# Changing a nanobody against a bacterial DUF2384 domain-containing protein

Target, a DUF2384 domain-containing protein: MAWRVVEHQDQVWKVSVAAERCANMTLWQLVLAFRSAGPESTAFWKPYPLQSSSKSSLFAEAERISDDRIAELLAEHVD

Starting nanobody, numbered sequentially: QVQLVETGGGLVQAGGSLRLSCAASGSTSGIRVMGWFRQAPGKEREFVATISWRRGRPYYADSVKGRFTISRDNGKNMVYLQMHSLKPEDTAIYYCAAFVRRGRGSTRTDEYWGQGTQVTVSS

Predicted starting complex, target first:
């Protein structure tokens, strides 16, 4: 299941959240995964500047990211 | 808020053709994209084709390009999938999906799914 679904330039993109260990191994870094639902089965990953000591807190904080910010990050990559 | 009903599935021999239809009802004014996804036994649901609602711009999975055609009728809130040159690997439950904007100007959508229609292609 996608965390969020956005439409950009007549295509649907599914956005998911993931966590990656920071280099110091004490924090989790939020990573956004974008995958096109179209024939350009392209996927890319983008670190988001959000860290937390636990995955659950990280994902809870991620819910505050605005839809506009997600759309902007997508547009920056694909445009 | 949006209900989707698929029709047109069935049993067909390899090389044959089928046309799937999907009717959207309810709060349809916000539909941005509609399309078809499929799920074979033991596999994840996969993209088949989408069409943008306003501009009618289609997109296809590589595995169906050239064989399937998606189209829509905005006036009837219908989307269609014309399938030709069917292969046994096209056997799956085909689901209609609609991606509906959350609000005016929003890029974020909610996804709605139909119950699915079975397509079985025998060799």

All structures and outcomes here are computed predictions, and real binding may differ.

## Arginine 57 to serine

Problem: Arg57 in the nanobody's CDR2 loop rests against target Asp10. Claim: serine here binds better than the template (the best design so far). Agree or disagree?

Solution: Disagree; predicted binding is far worse. No reliable pose emerges, perhaps because Asp10 favors a long, positive neighbor.

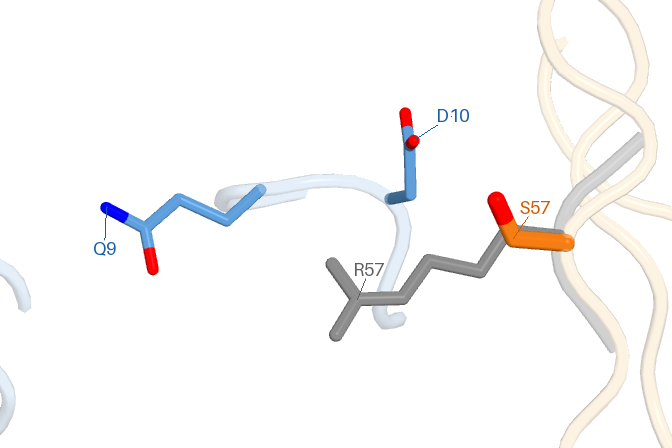
Arginine 57 to serine, with the old side chain gray, the new one orange, and target Gln9 and Asp10 blue. Dashes in these pictures mark polar contacts in a single prediction; the text counts only contacts that most of the models share.

## Valine 33 to lysine

Problem: Val33 in CDR1 touches target Val12. Where does the lysine design land relative to the template?

Solution: Far below it in predicted binding. Its placement is uncertain; a long, charged side chain probably suits this nonpolar contact poorly.

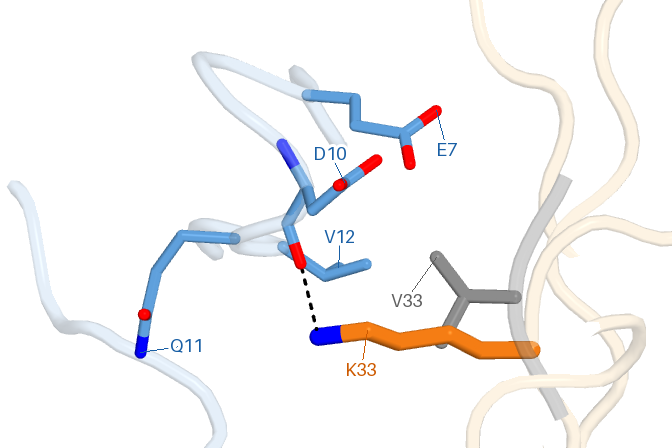
Valine 33 to lysine, near target Glu7 and Val12.

## Threonine 109 to glutamate

Problem: Thr109 in CDR3 hydrogen-bonds to the backbone of target Val5, in a strand. Quick check on glutamate: gain, loss, or wash?

Solution: A large predicted loss. No dependable pose remains, possibly because target Glu7 repels the added negative charge.

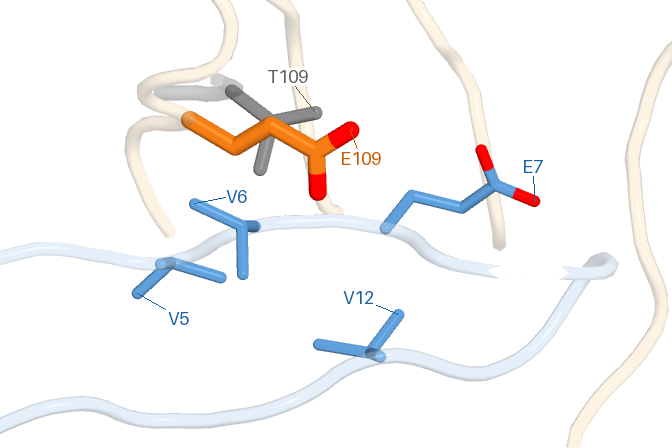
Threonine 109 to glutamate, near target Val5, Val6 and Glu7.

## Phenylalanine 99 to serine

Problem: Phe99 in CDR3 lies against target Val5 and Val12. Label the serine design as gain, loss, or neutral.

Solution: Loss, predicted to be large. The pose becomes doubtful, and serine is probably too small and polar to cover these valines.

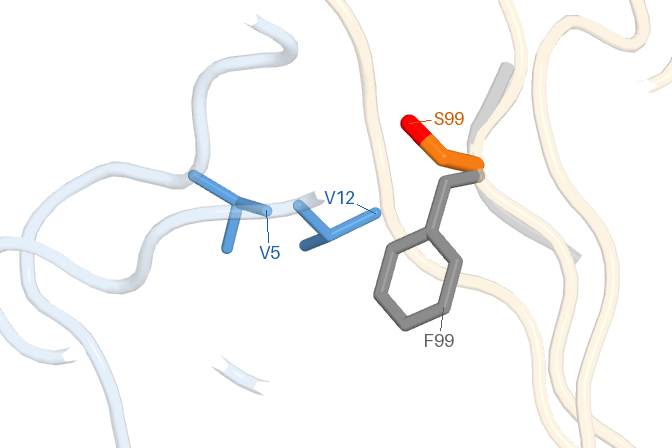
Phenylalanine 99 to serine, overlaid on the template's pose beside target Val5 and Val12.

## Valine 33 to leucine

Problem: Nanobody Val33 contacts target Val12. Is leucine an improvement or a regression?

Solution: A large predicted regression, with no settled pose. Since lysine also loses, space here seems too tight for longer side chains, even nonpolar ones.

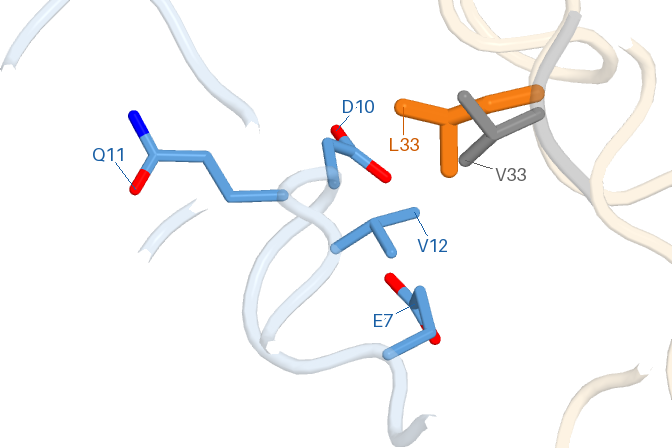
Valine 33 to leucine, near target Glu7 and Val12.

## Arginine 32 to leucine

Problem: Arg32 in CDR1 forms a salt bridge with target Glu7. Weaker or stronger with leucine?

Solution: Much weaker, as modelled. The complex is uncertain, perhaps because the change both removes the bridge and puts a greasy group beside a charge.

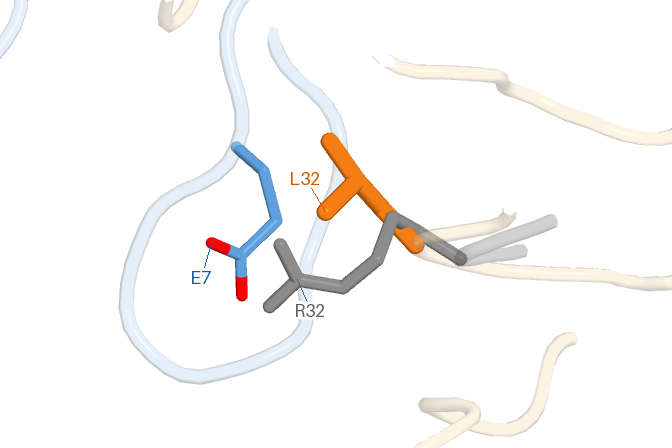
Arginine 32 to leucine, beside target Glu7.

## Threonine 109 to tryptophan

Problem: Nanobody Thr109 hydrogen-bonds to target Val5. Claim: the tryptophan design binds better than the template. Agree or disagree?

Solution: Disagree; it is expected to bind worse. It lacks a convincing pose, and the bulky ring may disturb the backbone pairing.

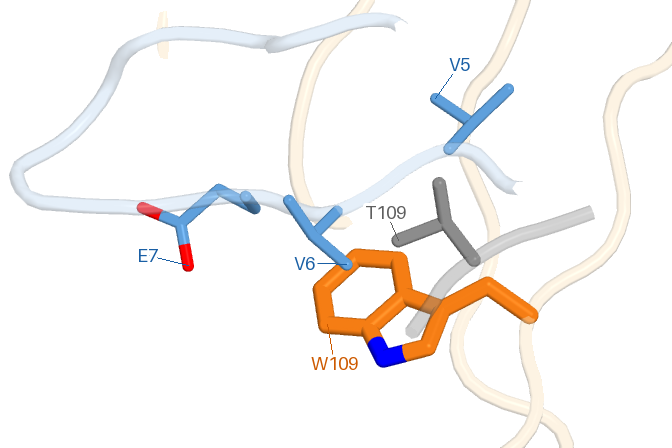
Threonine 109 to tryptophan, overlaid on the template's pose beside target Val5, Val6 and Glu7.

## Arginine 55 to glutamine

Problem: Arg55 in CDR2 makes a salt bridge with target Asp10. Where does glutamine land relative to the template?

Solution: Below it in predicted binding. Placement is unreliable, plausibly because neutral glutamine cannot replace the charge pairing.

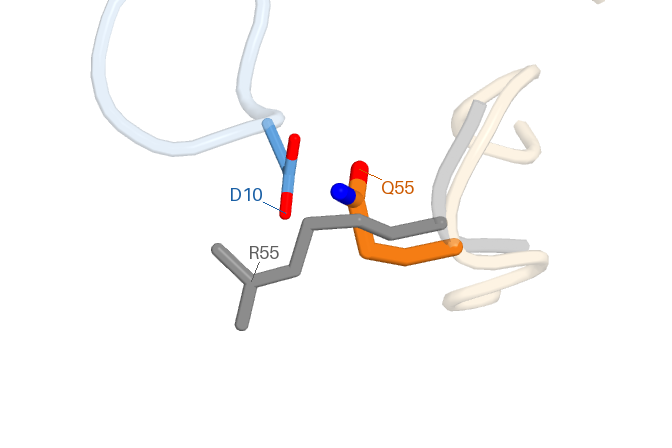
Arginine 55 to glutamine, beside target Asp10.

## Threonine 107 to proline

Problem: Thr107 in CDR3 shares a backbone hydrogen bond with target Glu7 and touches target Ala71. Quick check on proline: gain, loss, or wash?

Solution: A large predicted gain, making this design the template. Pro107 keeps both contacts and adds Asp67 on the target's helix. Its ring may hold the loop in a shape that fits.

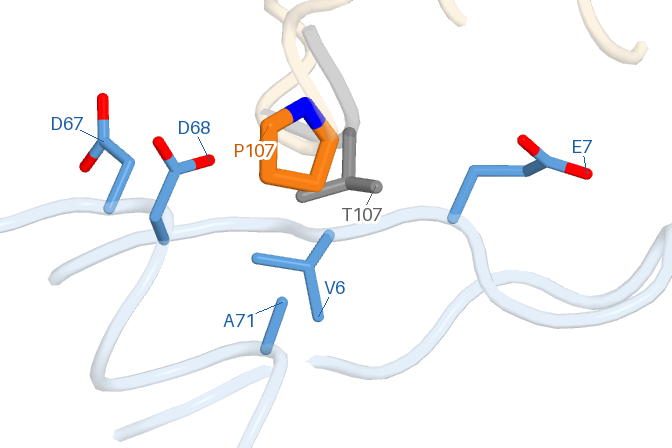
Threonine 107 to proline, near target Glu7, Asp67 and Ala71.

## Serine 52 to isoleucine

Problem: Ser52 in CDR2 sits against target Asp10. Label the isoleucine design as gain, loss, or neutral.

Solution: Loss, and a large one in the prediction. No trustworthy pose appears; a branched, nonpolar group probably crowds the aspartate.

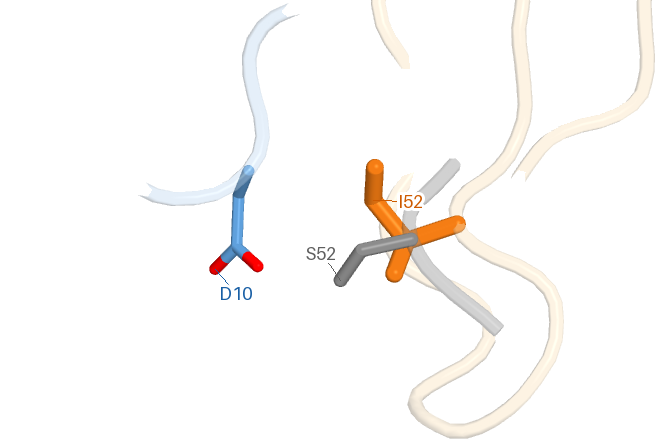
Serine 52 to isoleucine, beside target Asp10.

## Tyrosine 59 to tryptophan

Problem: Tyr59 in CDR2 touches target Asp10 and Gln11. Is tryptophan an improvement or a regression?

Solution: Neither; predicted binding is on par, and the template stays. Trp59 keeps target Gln11 and trades Asp10 for Pro39, apparently an even exchange.

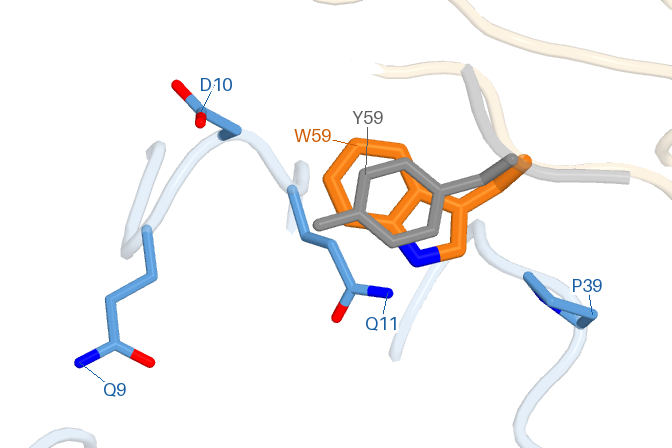
Tyrosine 59 to tryptophan, near target Asp10, Gln11 and Pro39.

## Proline 107 to leucine

Problem: Nanobody Pro107 meets target Glu7, Asp67 and Ala71. Weaker or stronger with leucine?

Solution: Far weaker, by prediction, with an unresolved pose. Proline's advantage over threonine and leucine likely comes from its compact, rigid ring more than from hydrophobicity.

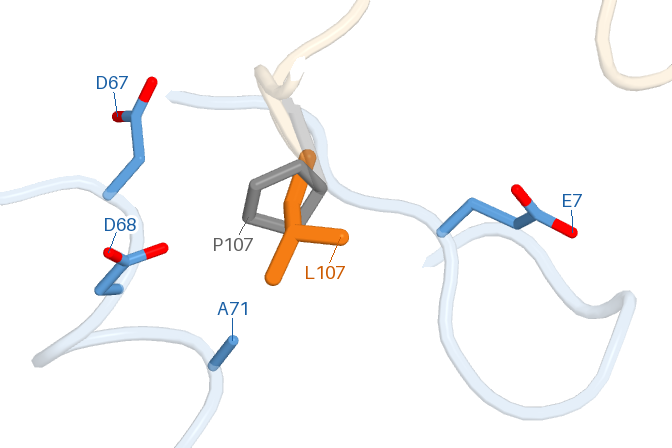
Proline 107 to leucine, near target Glu7, Asp67 and Ala71.

## Serine 106 to arginine

Problem: Ser106 in CDR3 only grazes target Asp67. Claim: the arginine design binds better than the template. Agree or disagree?

Solution: Disagree; modelled binding is worse. Arg106 finds no lasting partner despite the nearby acid, and the contacts do not explain the decline.

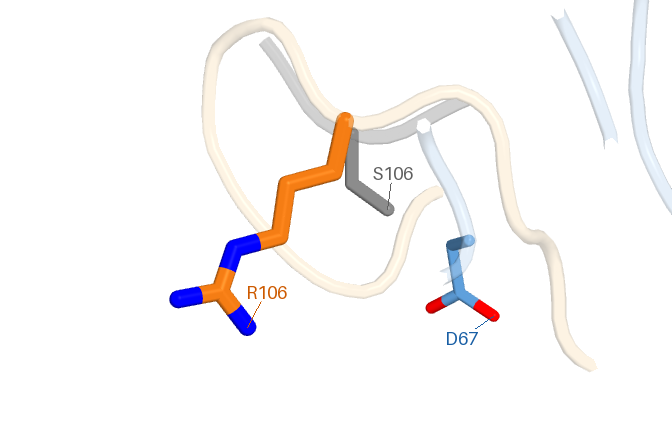
Serine 106 to arginine, near target Asp67.

## Tyrosine 59 to phenylalanine

Problem: Nanobody Tyr59 lies against target Asp10 and Gln11. Where does phenylalanine land relative to the template?

Solution: Above it in predicted binding, so Phe59 joins Pro107 in the template. It retains both contacts and adds target Pro39. Shedding the hydroxyl may let the ring settle against that nonpolar loop residue.

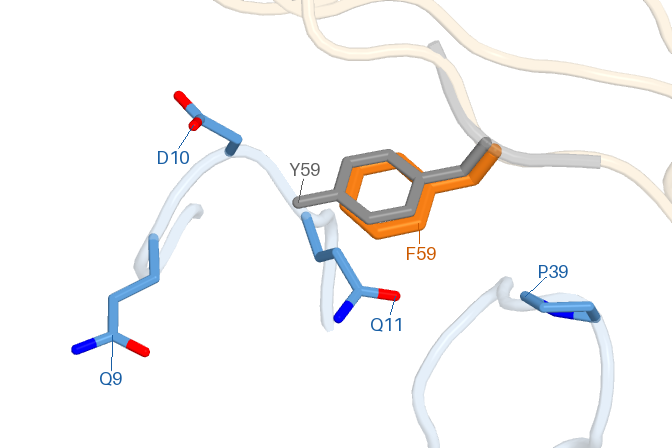
Tyrosine 59 to phenylalanine, near target Asp10, Gln11 and Pro39.

## Arginine 55 to leucine

Problem: Nanobody Arg55 pairs its charge with target Asp10. Quick check on leucine: gain, loss, or wash?

Solution: A predicted loss. Leu55 hardly reaches Asp10, and a hydrogen bond from nanobody Ser52 to that aspartate disappears. As with glutamine, the missing charge is the likely cause.

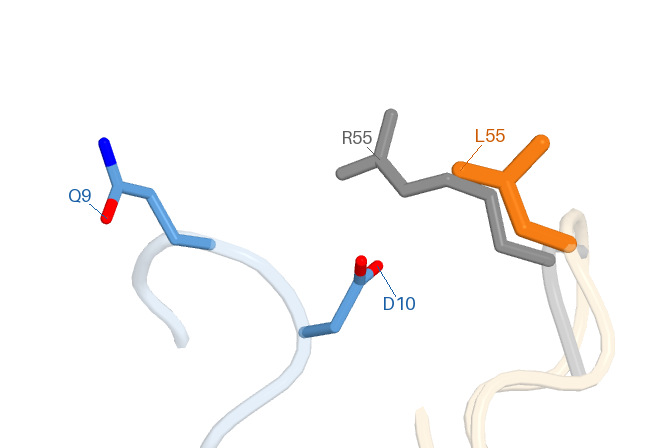
Arginine 55 to leucine, near target Gln9 and Asp10.

## Threonine 109 to leucine

Problem: Nanobody Thr109 pairs backbones with target Val5. Label the leucine design as gain, loss, or neutral.

Solution: A predicted gain, and Leu109 enters the template. It preserves the hydrogen bond and lies along target Val5, Val6 and Glu7, probably covering the strand without glutamate's charge or tryptophan's bulk.

Elsewhere in the nanobody, Pro107 reaches target Asp68 and Glu111 gains a salt bridge with target Lys14. Ser52 loses its hydrogen bond to target Asp10, and Phe99 leaves target Val5.

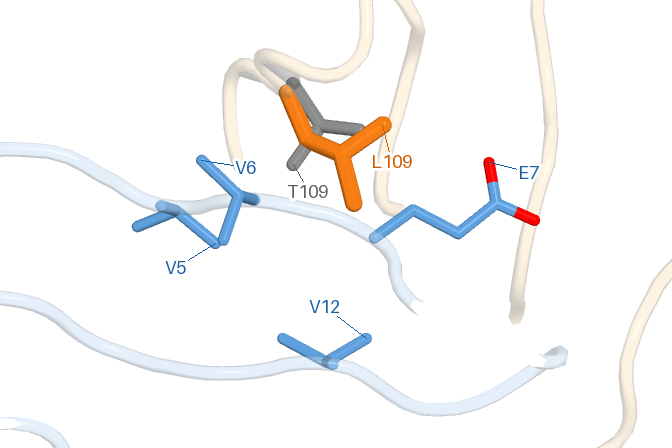
Threonine 109 to leucine, near target Val5, Val6 and Glu7.

## Arginine 108 to leucine

Problem: Arg108 in CDR3 forms a salt bridge with target Asp67 but presses against like-charged target Arg4. Is leucine an improvement or a regression?

Solution: A large computed regression. Leu108 touches both residues without the bridge, and nanobody Pro107 loses target Asp68. Arginine's attraction to the helix seems to outweigh any repulsion.

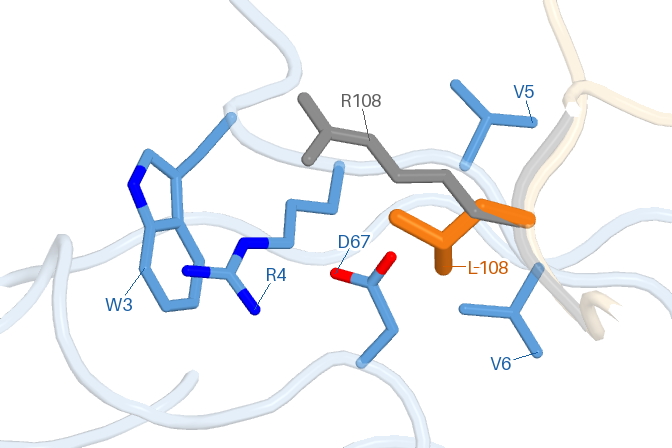
Arginine 108 to leucine, near target Arg4 and Asp67.

## Phenylalanine 99 to tyrosine

Problem: Nanobody Phe99 now rests on target Val12. Weaker or stronger with tyrosine?

Solution: Neither, as predicted, so the template stays. Tyr99 touches target Val5 and Val12, while nanobody Phe59 loses target Pro39. Given serine's result, the aromatic ring appears to be what matters.

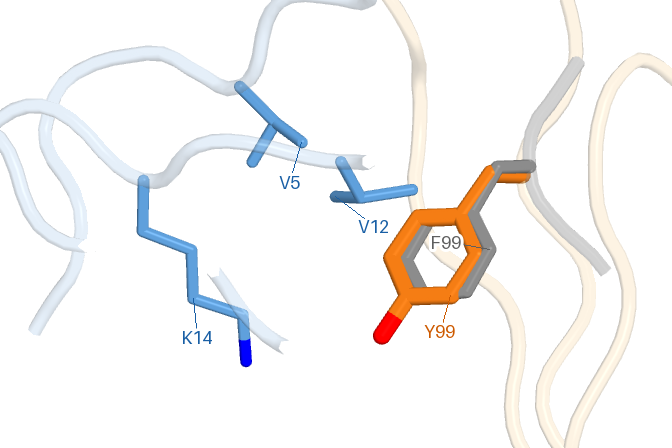
Phenylalanine 99 to tyrosine, near target Val5, Val12 and Lys14.

## Arginine 32 to serine

Problem: Nanobody Arg32 holds a salt bridge with target Glu7. Claim: the serine design binds better than the template. Agree or disagree?

Solution: Disagree; expected binding is about equal, and Arg32 stays. Ser32 merely brushes Glu7, so the bridge seems dispensable here. Leucine's earlier loss may reflect its greasy bulk or a less forgiving template.

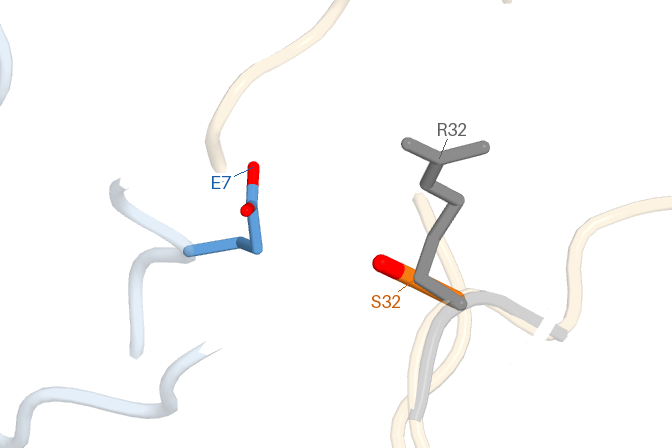
Arginine 32 to serine, beside target Glu7.

## What this target wants

The best design carries tyrosine 59 to phenylalanine, threonine 107 to proline and threonine 109 to leucine. Its interface is modelled with confidence, and it is predicted to bind far better than the starting nanobody.

Its sequence: QVQLVETGGGLVQAGGSLRLSCAASGSTSGIRVMGWFRQAPGKEREFVATISWRRGRPFYADSVKGRFTISRDNGKNMVYLQMHSLKPEDTAIYYCAAFVRRGRGSPRLDEYWGQGTQVTVSS

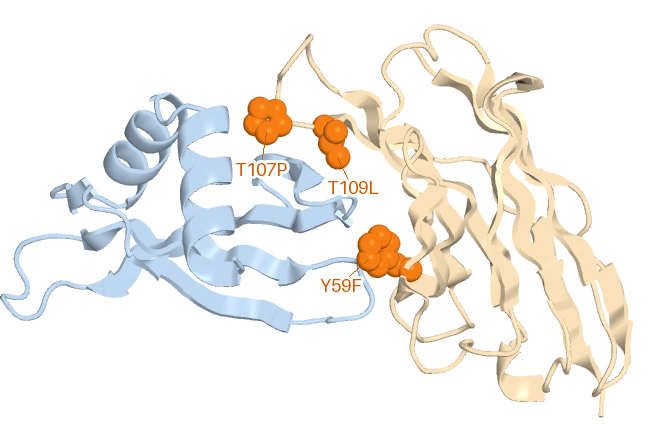
The final complex, with the target pale blue, the nanobody pale orange and the changed side chains as orange spheres.

The predictions favor a CDR3 that pairs backbones with target Val5 and Glu7, with rigid proline at 107, medium-sized nonpolar leucine at 109, and arginine at 108 for target Asp67. Around target Asp10, they favor nanobody arginines at 55 and 57, small serine at 52, and phenylalanine at 59 reaching target Pro39. Against target Val12, they prefer compact valine at nanobody position 33 and an aromatic ring at 99. Position 32 accepts arginine or, in the best design, serine.

They argue against removing the nanobody's positive charges at 55, 57 or 108, enlarging 33 or 52, or shrinking 99. They also disfavor leucine at 32 or 107, arginine at 106, and glutamate or tryptophan at 109.